# Fitting a minibinder to a thiol-disulfide oxidoreductase

This site on a thiol-disulfide oxidoreductase from Bacillales mixes nonpolar side chains, exposed backbone and charged residues. A binder has to cover that surface while compensating the polar groups it pulls away from water.

Target sequence: MKIRNPMPPLEGEEVILNEHKFERQIEGRLVLIYFWSISCKQCEGSLVKLNELKQIFRSKLNILTVHMPRAEKDKAMDPIKDKIENLAIPFPVFVDSELKISDAFQNQIVPAFYLFDQEGLLRFYKVGLMSTKQLEQKISRII

Starting minibinder, 70 residues: QEQVFFLRAKSKAEALELIEQILAAYNDGKSSYPEIGPPDDPGNWEISEPIEIKLNDSGYYVAELRIRKQ

Co-folded model of the target and the binder:
């Protein structure tokens, strides 16, 4: 993806875990997309810490997560559901088992972060771990 | 400081290219690879563990890349 590209559609009939946490009103809000995998232990730290970021920005920020499998075994639903429950993850999880979302973003790496502005245009992206402070700084420059 | 990347690619050559682009982005603060954003603290990152590129049972080449800032 390139800076100022529109957010790809979160298309398909992929399973959305925690769908009741999905805030569908996105007009006038920033959207943070976080890519992770059950096979990525380091991704768990960021997944938990994103709630701190949501508490800072509240209704100004919408956080969506995408589970990108790296192997067939990563597609098993029960381990993903157990992880979400055990970590008390408060965000929707798009289960991208067919890699449609990942391919639309051209994402091959986890962890990865994509930040879209209020007009739905890409303002920032990074592969690798980011602290809550780093993410807060990037968001604050756009709001 | 340590960074860990879990990647998938369609070929071993593509996996190697992704690894090189991650290192270039983290050390030079610049990348021609559009999927890799700039790091906050570029320079002096090096591979901290041997890299093994494996073909998985889904037909993808996967690798774990670990880098540490010196």
């Amino acid at each position: 993806m390139k800076i100022r590209n529109p957010m790809p559609p979160l298309e398909g009939e992929e399973v959305i875990l925690n769908e009741h946490k999905f805030e569908r009103q996105i007009e006038g809000r920033l959207v943070l997309i976080y890519f992770w995998s059950i096979s990525c232990k380091q991704c768990e730290g960021s997944l938990v810490k994103l709630n701190e970021l949501k508490q800072i920005f509240r209704s100004k920020l919408n956080i969506l997560t995408v589970h990108m499998p790296r192997a067939e075994k990563d597609k098993a639903m029960d381990p993903i559901k157990d992880k979400i429950e055990n970590l008390a993850i408060p965000f929707p999880v798009f289960v991208d088992s067919e890699l449609k979302i990942s391919d639309a973003f051209q994402n091959q790496i986890v962890p990865a972060f994509y930040l879209f502005d209020q007009e739905g245009l890409l303002r920032f992206y990074k592969v690798g771990l980011m602290s809550t402070k780093q993410l807060e700084q990037k968001i604050s420059r756009i709001i | 400081q340590e960074q860990v990347f879990f990647l998938r690619a369609k070929s071993k050559a593509e996996a190697l290219e992704l690894i090189e682009q991650i290192l270039a982005a983290y050390n030079d603060g610049k990348s021609s690879y559009p999927e890799i954003g700039p790091p906050d603290d570029p320079g002096n990152w090096e591979i901290s563990e041997p890299i093994e590129i494996k073909l998985n049972d889904s037909g993808y080449y996967v690798a774990e890349l670990r880098i540490r800032k010196q």

Every verdict on binding comes from a predicted interface, so outcomes and structures alike are computed rather than measured.

At the start, the binder's first strand forms backbone hydrogen bonds with target Gln108 and Val110, and its Arg8 makes a salt bridge to target Asp103. A helix, loops and other strands supply further contacts. Each mutant is compared with its parent, the best design so far, and its changes are carried forward only if it ranks higher.

## 1. Glu35Asn

Binder Glu35 sits in a loop, grazing target Met1, Gln106, Tyr125 and Val127. Against the parent, Glu35Asn is predicted to bind better, and it is kept.

Asn35 hydrogen-bonds to the backbone of target Met1, Phe105 and Gln106, and also to Tyr114. A short, neutral amide can both donate and accept hydrogen bonds, which probably suits this backbone-lined spot better than a carboxylate that only accepts.

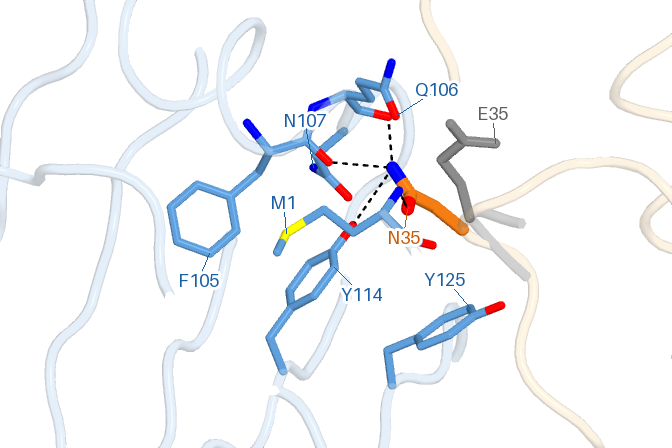
Glu35Asn, with the old side chain in gray, the new one in orange, and target residues including Met1, Phe105, Gln106 and Tyr114 in blue. Only one of the repeated predictions is pictured each time, with dashes for its possible hydrogen bonds; the text goes by what most predictions agree on, which may be fewer bonds.

## 2. Phe6Asn

On the binder's first strand, Phe6 rests against target Cys40, Gln42 and Arg70 and pairs its backbone with Val110. Predicted binding after Phe6Asn is tentatively reduced, so the parent stays.

Asn6 keeps the backbone pairing, still touches target Cys40 and adds a hydrogen bond to Arg70. That bond apparently does not repay the loss of nonpolar surface.

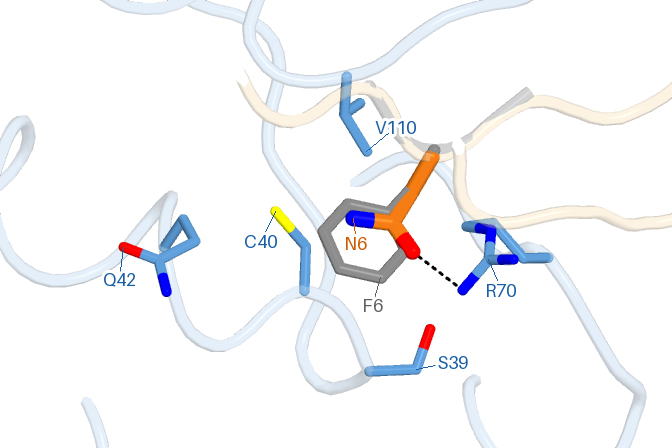
Phe6Asn beside target Cys40, Gln42, Arg70 and Val110.

## 3. Glu14His

Glu14, in the binder's helix, hydrogen-bonds to target Gln108. With Glu14His, the modelled binder grips the target about as well as before, and the change is set aside.

His14 only brushes Gln108, while binder Phe6 gains contact with target Val110. Either the hydrogen bond is worth little or the new packing offsets its loss.

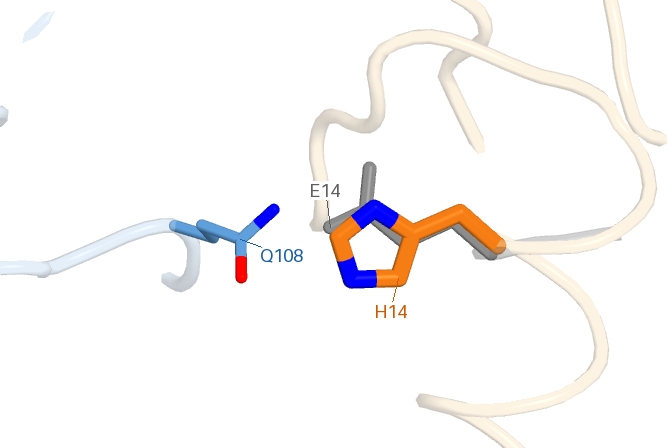
Glu14His beside target Gln108.

## 4. Phe6Ile

Binder Phe6, whose ring lies against target Cys40, Gln42 and Arg70, now becomes isoleucine. In terms of predicted binding, Phe6Ile is an improvement, and this mutant becomes the parent.

Ile6 preserves the backbone pairing and packs against target Cys40, Arg70 and Val110. Elsewhere, binder Glu64 gains a salt bridge to target Arg70 and binder Glu2 a hydrogen bond to target Gln42, while contacts with target Ala71 and Glu72 lapse. Unlike asparagine, isoleucine is nonpolar, and its branched, strand-favoring shape may fit more neatly than the ring.

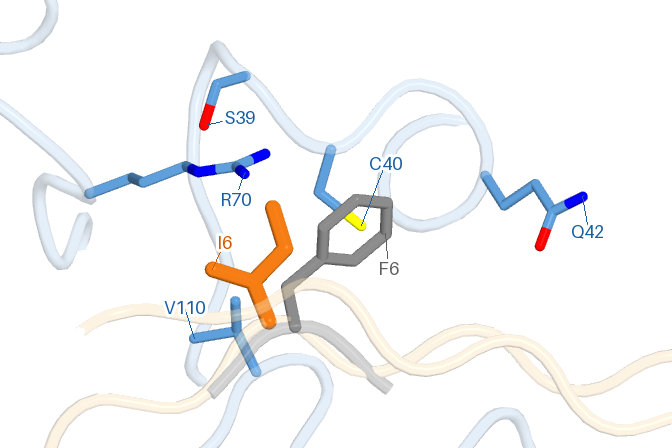
Phe6Ile among target Ser39, Cys40, Arg70 and Val110.

## 5. Asn35Glu, Ile36His and Pro38Ser

In the binder's loop, Asn35 bonds to the backbone of target Met1 and Gln106, Ile36 packs and pairs backbones with target Val127, and Pro38 leans on target Phe124. As a result of the three changes, computed affinity decreases, and all are dropped.

Glu35 loses the amide's hydrogen bonds and Ser38 only skims the target, whereas His36 retains the Val127 contacts and reaches target Ile109. Undoing the first mutant's change is a plausible cause, though the other two may contribute.

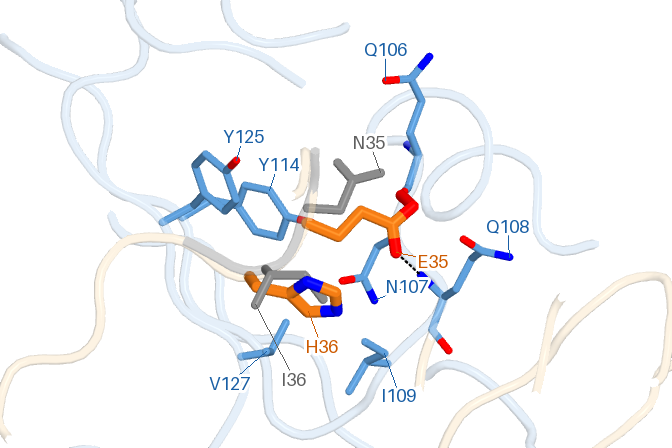
Asn35Glu and Ile36His near target Gln106, Ile109, Tyr125 and Val127.

## 6. Ile36Thr

Binder Ile36 meets target Val127 through both side chain and backbone. With Ile36Thr, the binder is predicted to rank alongside the parent, which is retained.

Thr36 hydrogen-bonds to the backbone of target Tyr125 and lies against Ile3 and Phe124, while binder Asn35 loses its bonds to target Met1 and Gln106. The loop seems to exchange one arrangement for another of similar value.

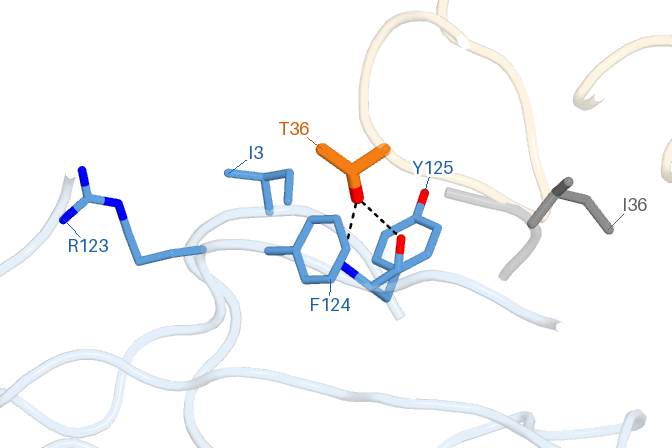
Ile36Thr near target Ile3, Phe124 and Tyr125, with the old binder laid onto the new pose.

## 7. Glu14Asp

This change shortens binder Glu14, the helix residue bonded to target Gln108. Mutant and parent come out equivalent in predicted binding, so Glu14 remains.

Asp14 makes no lasting target contact, while binder Leu18 picks up target Ile109. Together with the histidine result, this suggests that the hydrogen bond is dispensable.

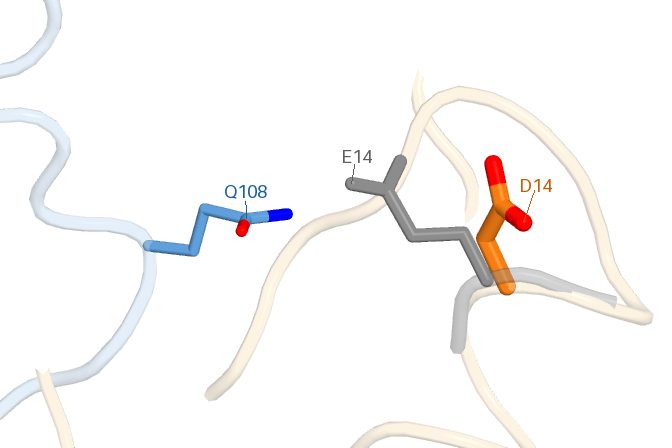
Glu14Asp beside target Gln108.

## 8. Asp40Glu

Binder loop residue Asp40 forms salt bridges with target Lys126 and Lys138 and touches Gln134. Modelled binding after Asp40Glu appears unchanged, and the parent stands.

Glu40 gives up the salt bridges and hydrogen-bonds to Gln134. Surface ion pairs compete with water, which may explain why the trade is even.

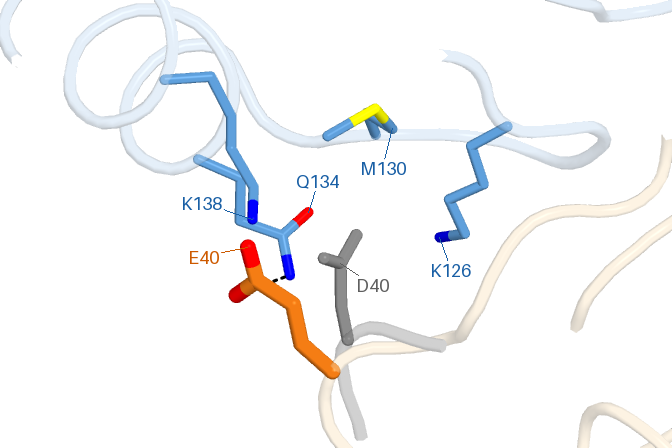
Asp40Glu near target Lys126, Gln134 and Lys138.

## 9. Phe5Lys

Phe5, on the binder's first strand, nestles against target Ile109, Val127 and Gly128. With Phe5Lys, the binder is predicted to grip the target far worse, and the change is rejected.

The mutant cannot be placed reliably on the target, so its contacts are unknown. Putting a charge where a ring covered a nonpolar patch is probably costly.

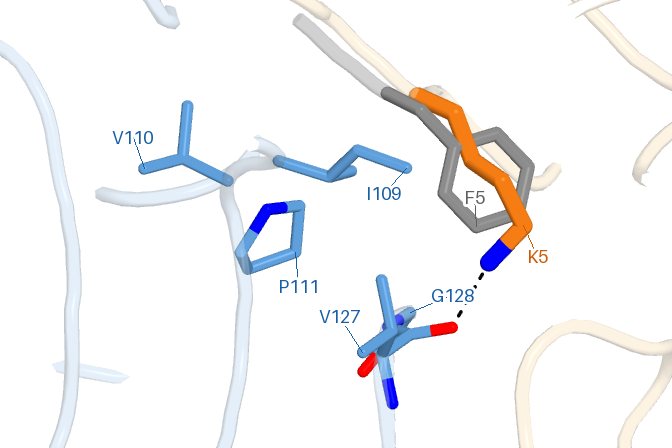
Phe5Lys with target Ile109, Val127 and Gly128.

## 10. Leu7Lys, Asp40Trp and Asn56Thr

Binder Leu7, on the first strand, lightly touches target Gln108 and Ile109. Binder Asp40 pairs with target Lys126 and Lys138, and Asn56, on the binder's third strand, bonds to the backbone of target Arg70. For predicted binding, changing all three is a large step backward, and none is kept.

No trustworthy bound structure emerges. A new charge on the pairing strand, a bulky ring among lysines or a lost hydrogen bond could each matter, but their effects cannot be separated.

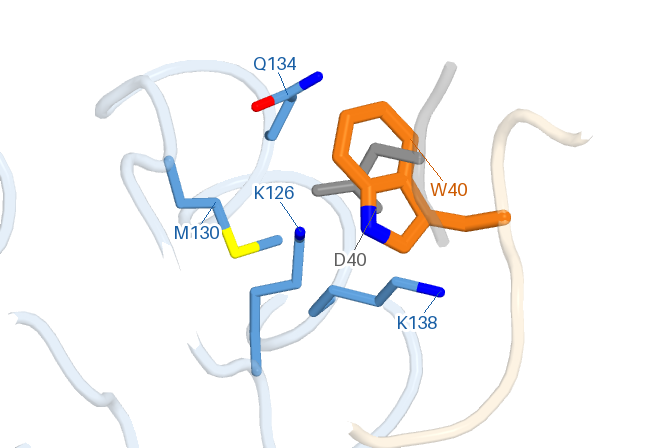
Asp40Trp with target Lys126, Met130, Gln134 and Lys138.

## 11. Gly37Pro, Pro39Val and Asp57Glu

All three positions lie in binder loops. Gly37 grazes target Tyr125 and Lys126, Pro39 has no stable partner, and Asp57 just reaches target Glu72. With these changes, predicted affinity increases, and all three pass into the new parent.

Pro37 packs against Tyr125 and Lys126, Val39 brushes Lys126, and Glu57 brings its negative charge close to that of Glu72. Binder Ile36 loses its packing against target Val127. Proline may add contact while stiffening the loop, but this mutant cannot assign credit to any single change.

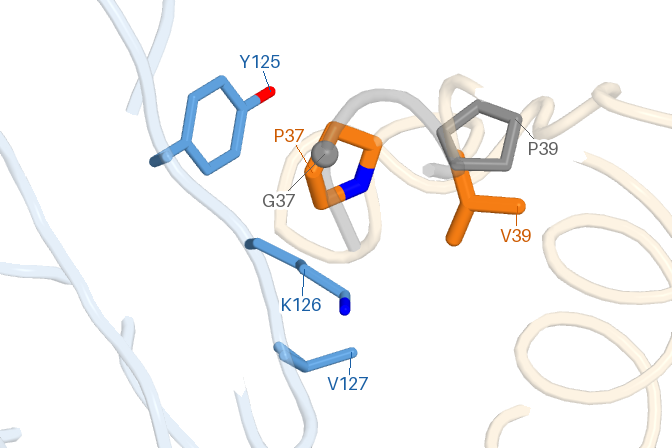
Gly37Pro and Pro39Val beside target Tyr125, Lys126 and Val127.

## 12. Phe5Trp

Binder Phe5 still covers target Ile109, Val127 and Gly128. With Phe5Trp, the binder is expected to rank far below the parent, so phenylalanine stays.

The prediction gives no dependable placement to inspect. Since lysine also fares badly and tryptophan preserves aromatic character, the site probably selects for size and shape as well as hydrophobicity.

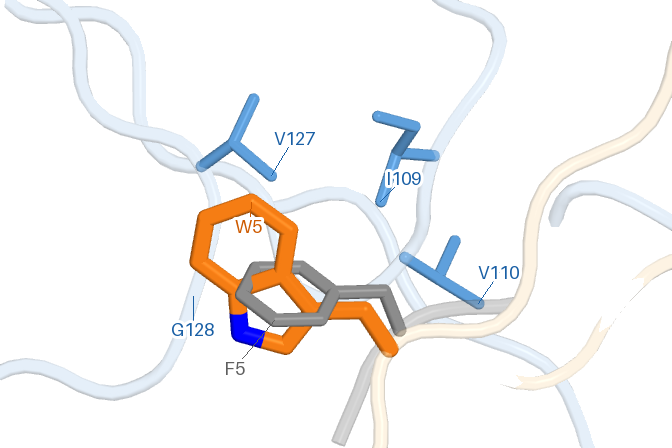
Phe5Trp with target Ile109, Val110, Val127 and Gly128.

## 13. Leu18Ile

Leu18, in the binder's helix, leans on target Gln108. Leu18Ile is computed to be equivalent to the parent and is not adopted.

Ile18 touches both Gln108 and Ile109 of the target. Either isomer seems to provide adequate cover, and the added contact brings no evident benefit.

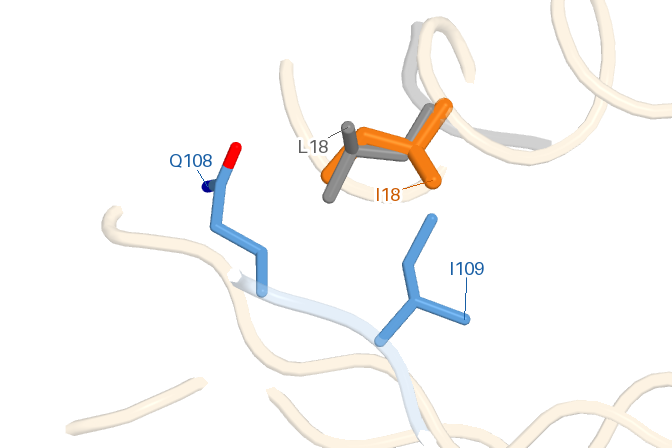
Leu18Ile against target Gln108 and Ile109.

## 14. Asp40Glu

In the current parent, binder Asp40 forms a salt bridge only with target Lys138. Predicted binding after Asp40Glu is tentatively unchanged, and aspartate remains.

This time Glu40 preserves the bridge, while binder Asn35 swaps a hydrogen bond to target Met1 for one to Gln108. The length of this acidic side chain appears to matter little in either parent.

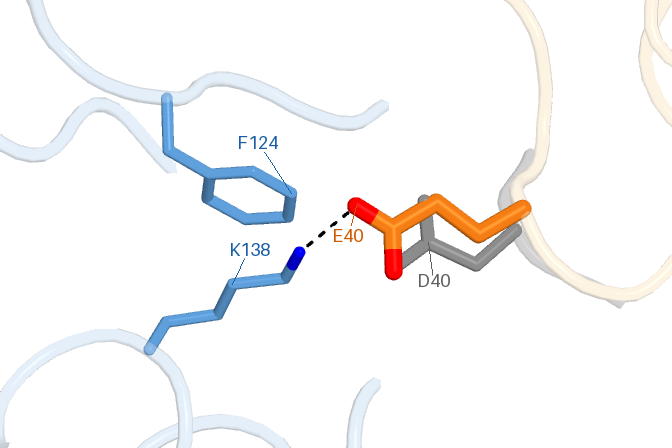
Asp40Glu near target Phe124 and Lys138.

## 15. Glu57Asp

Binder Glu57, close to the like-charged target Glu72, returns to its original aspartate. After Glu57Asp, computed affinity holds, and the parent keeps Glu57.

Asp57 makes only glancing contact with Glu72, so any repulsion from the longer side chain seems minor. This reversal also suggests that mutant 11 owes its gain to Gly37Pro, Pro39Val or both.

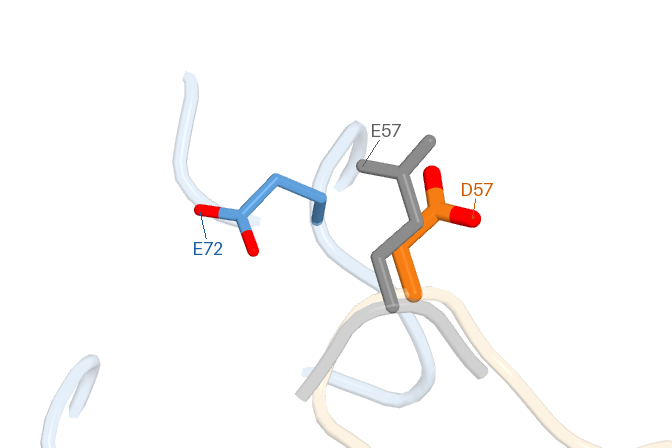
Glu57Asp beside target Glu72.

## 16. Ile36Val

Binder Ile36 now rests on target Ile109. With Ile36Val, the binder likely ranks level with the parent in predicted binding, and the change is left out.

The smaller Val36 only skims target Ile109 and Val127, and binder Asn35 trades its bond to target Met1 for one to Gln108. As with threonine, the loop seems able to adjust.

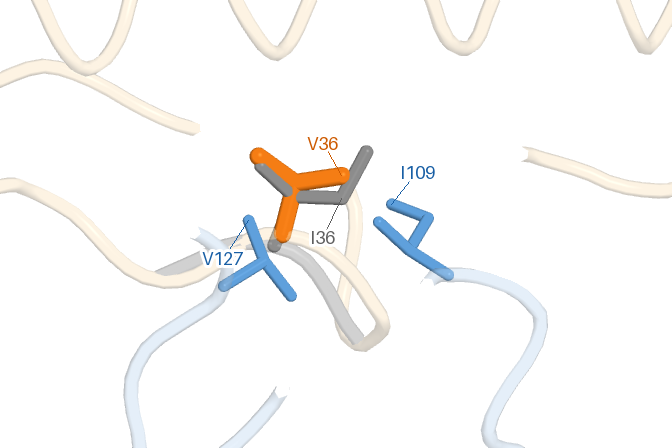
Ile36Val near target Ile109 and Val127.

## What this target wants from a binder

The best design is mutant 11, which carries Phe6Ile, Glu35Asn, Gly37Pro, Pro39Val and Asp57Glu. It is predicted to bind far better than the starting design, and its interface is modelled with confidence.

Final sequence: QEQVFILRAKSKAEALELIEQILAAYNDGKSSYPNIPPVDDPGNWEISEPIEIKLNESGYYVAELRIRKQ

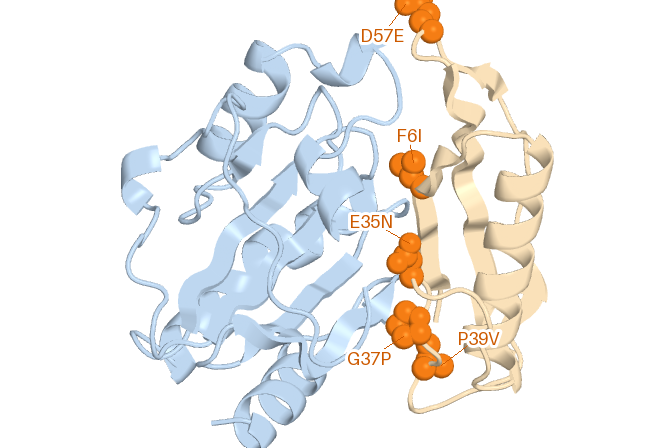
The final complex, with the target in pale blue, the binder in pale orange and the side chains that differ from the start as orange spheres.

The predictions favor a binder strand paired with the backbone of target Gln108 and Val110. On that strand, they favor phenylalanine at position 5, over target Ile109, Val127 and Gly128, and a branched nonpolar isoleucine at position 6, against target Cys40, Arg70 and Val110. Binder Arg8 retains its salt bridge to target Asp103, although no mutant tests it.

In the binder's loop, they favor a small neutral amide at position 35, facing the target's backbone, and proline at 37 together with valine at 39. Binder positions 14, 18, 36, 40 and 57 tolerate the single changes tried, most of them conservative.

The predictions argue against lysine or the larger tryptophan at binder position 5, asparagine at 6, glutamate at 35, and the combination of Leu7Lys, Asp40Trp and Asn56Thr.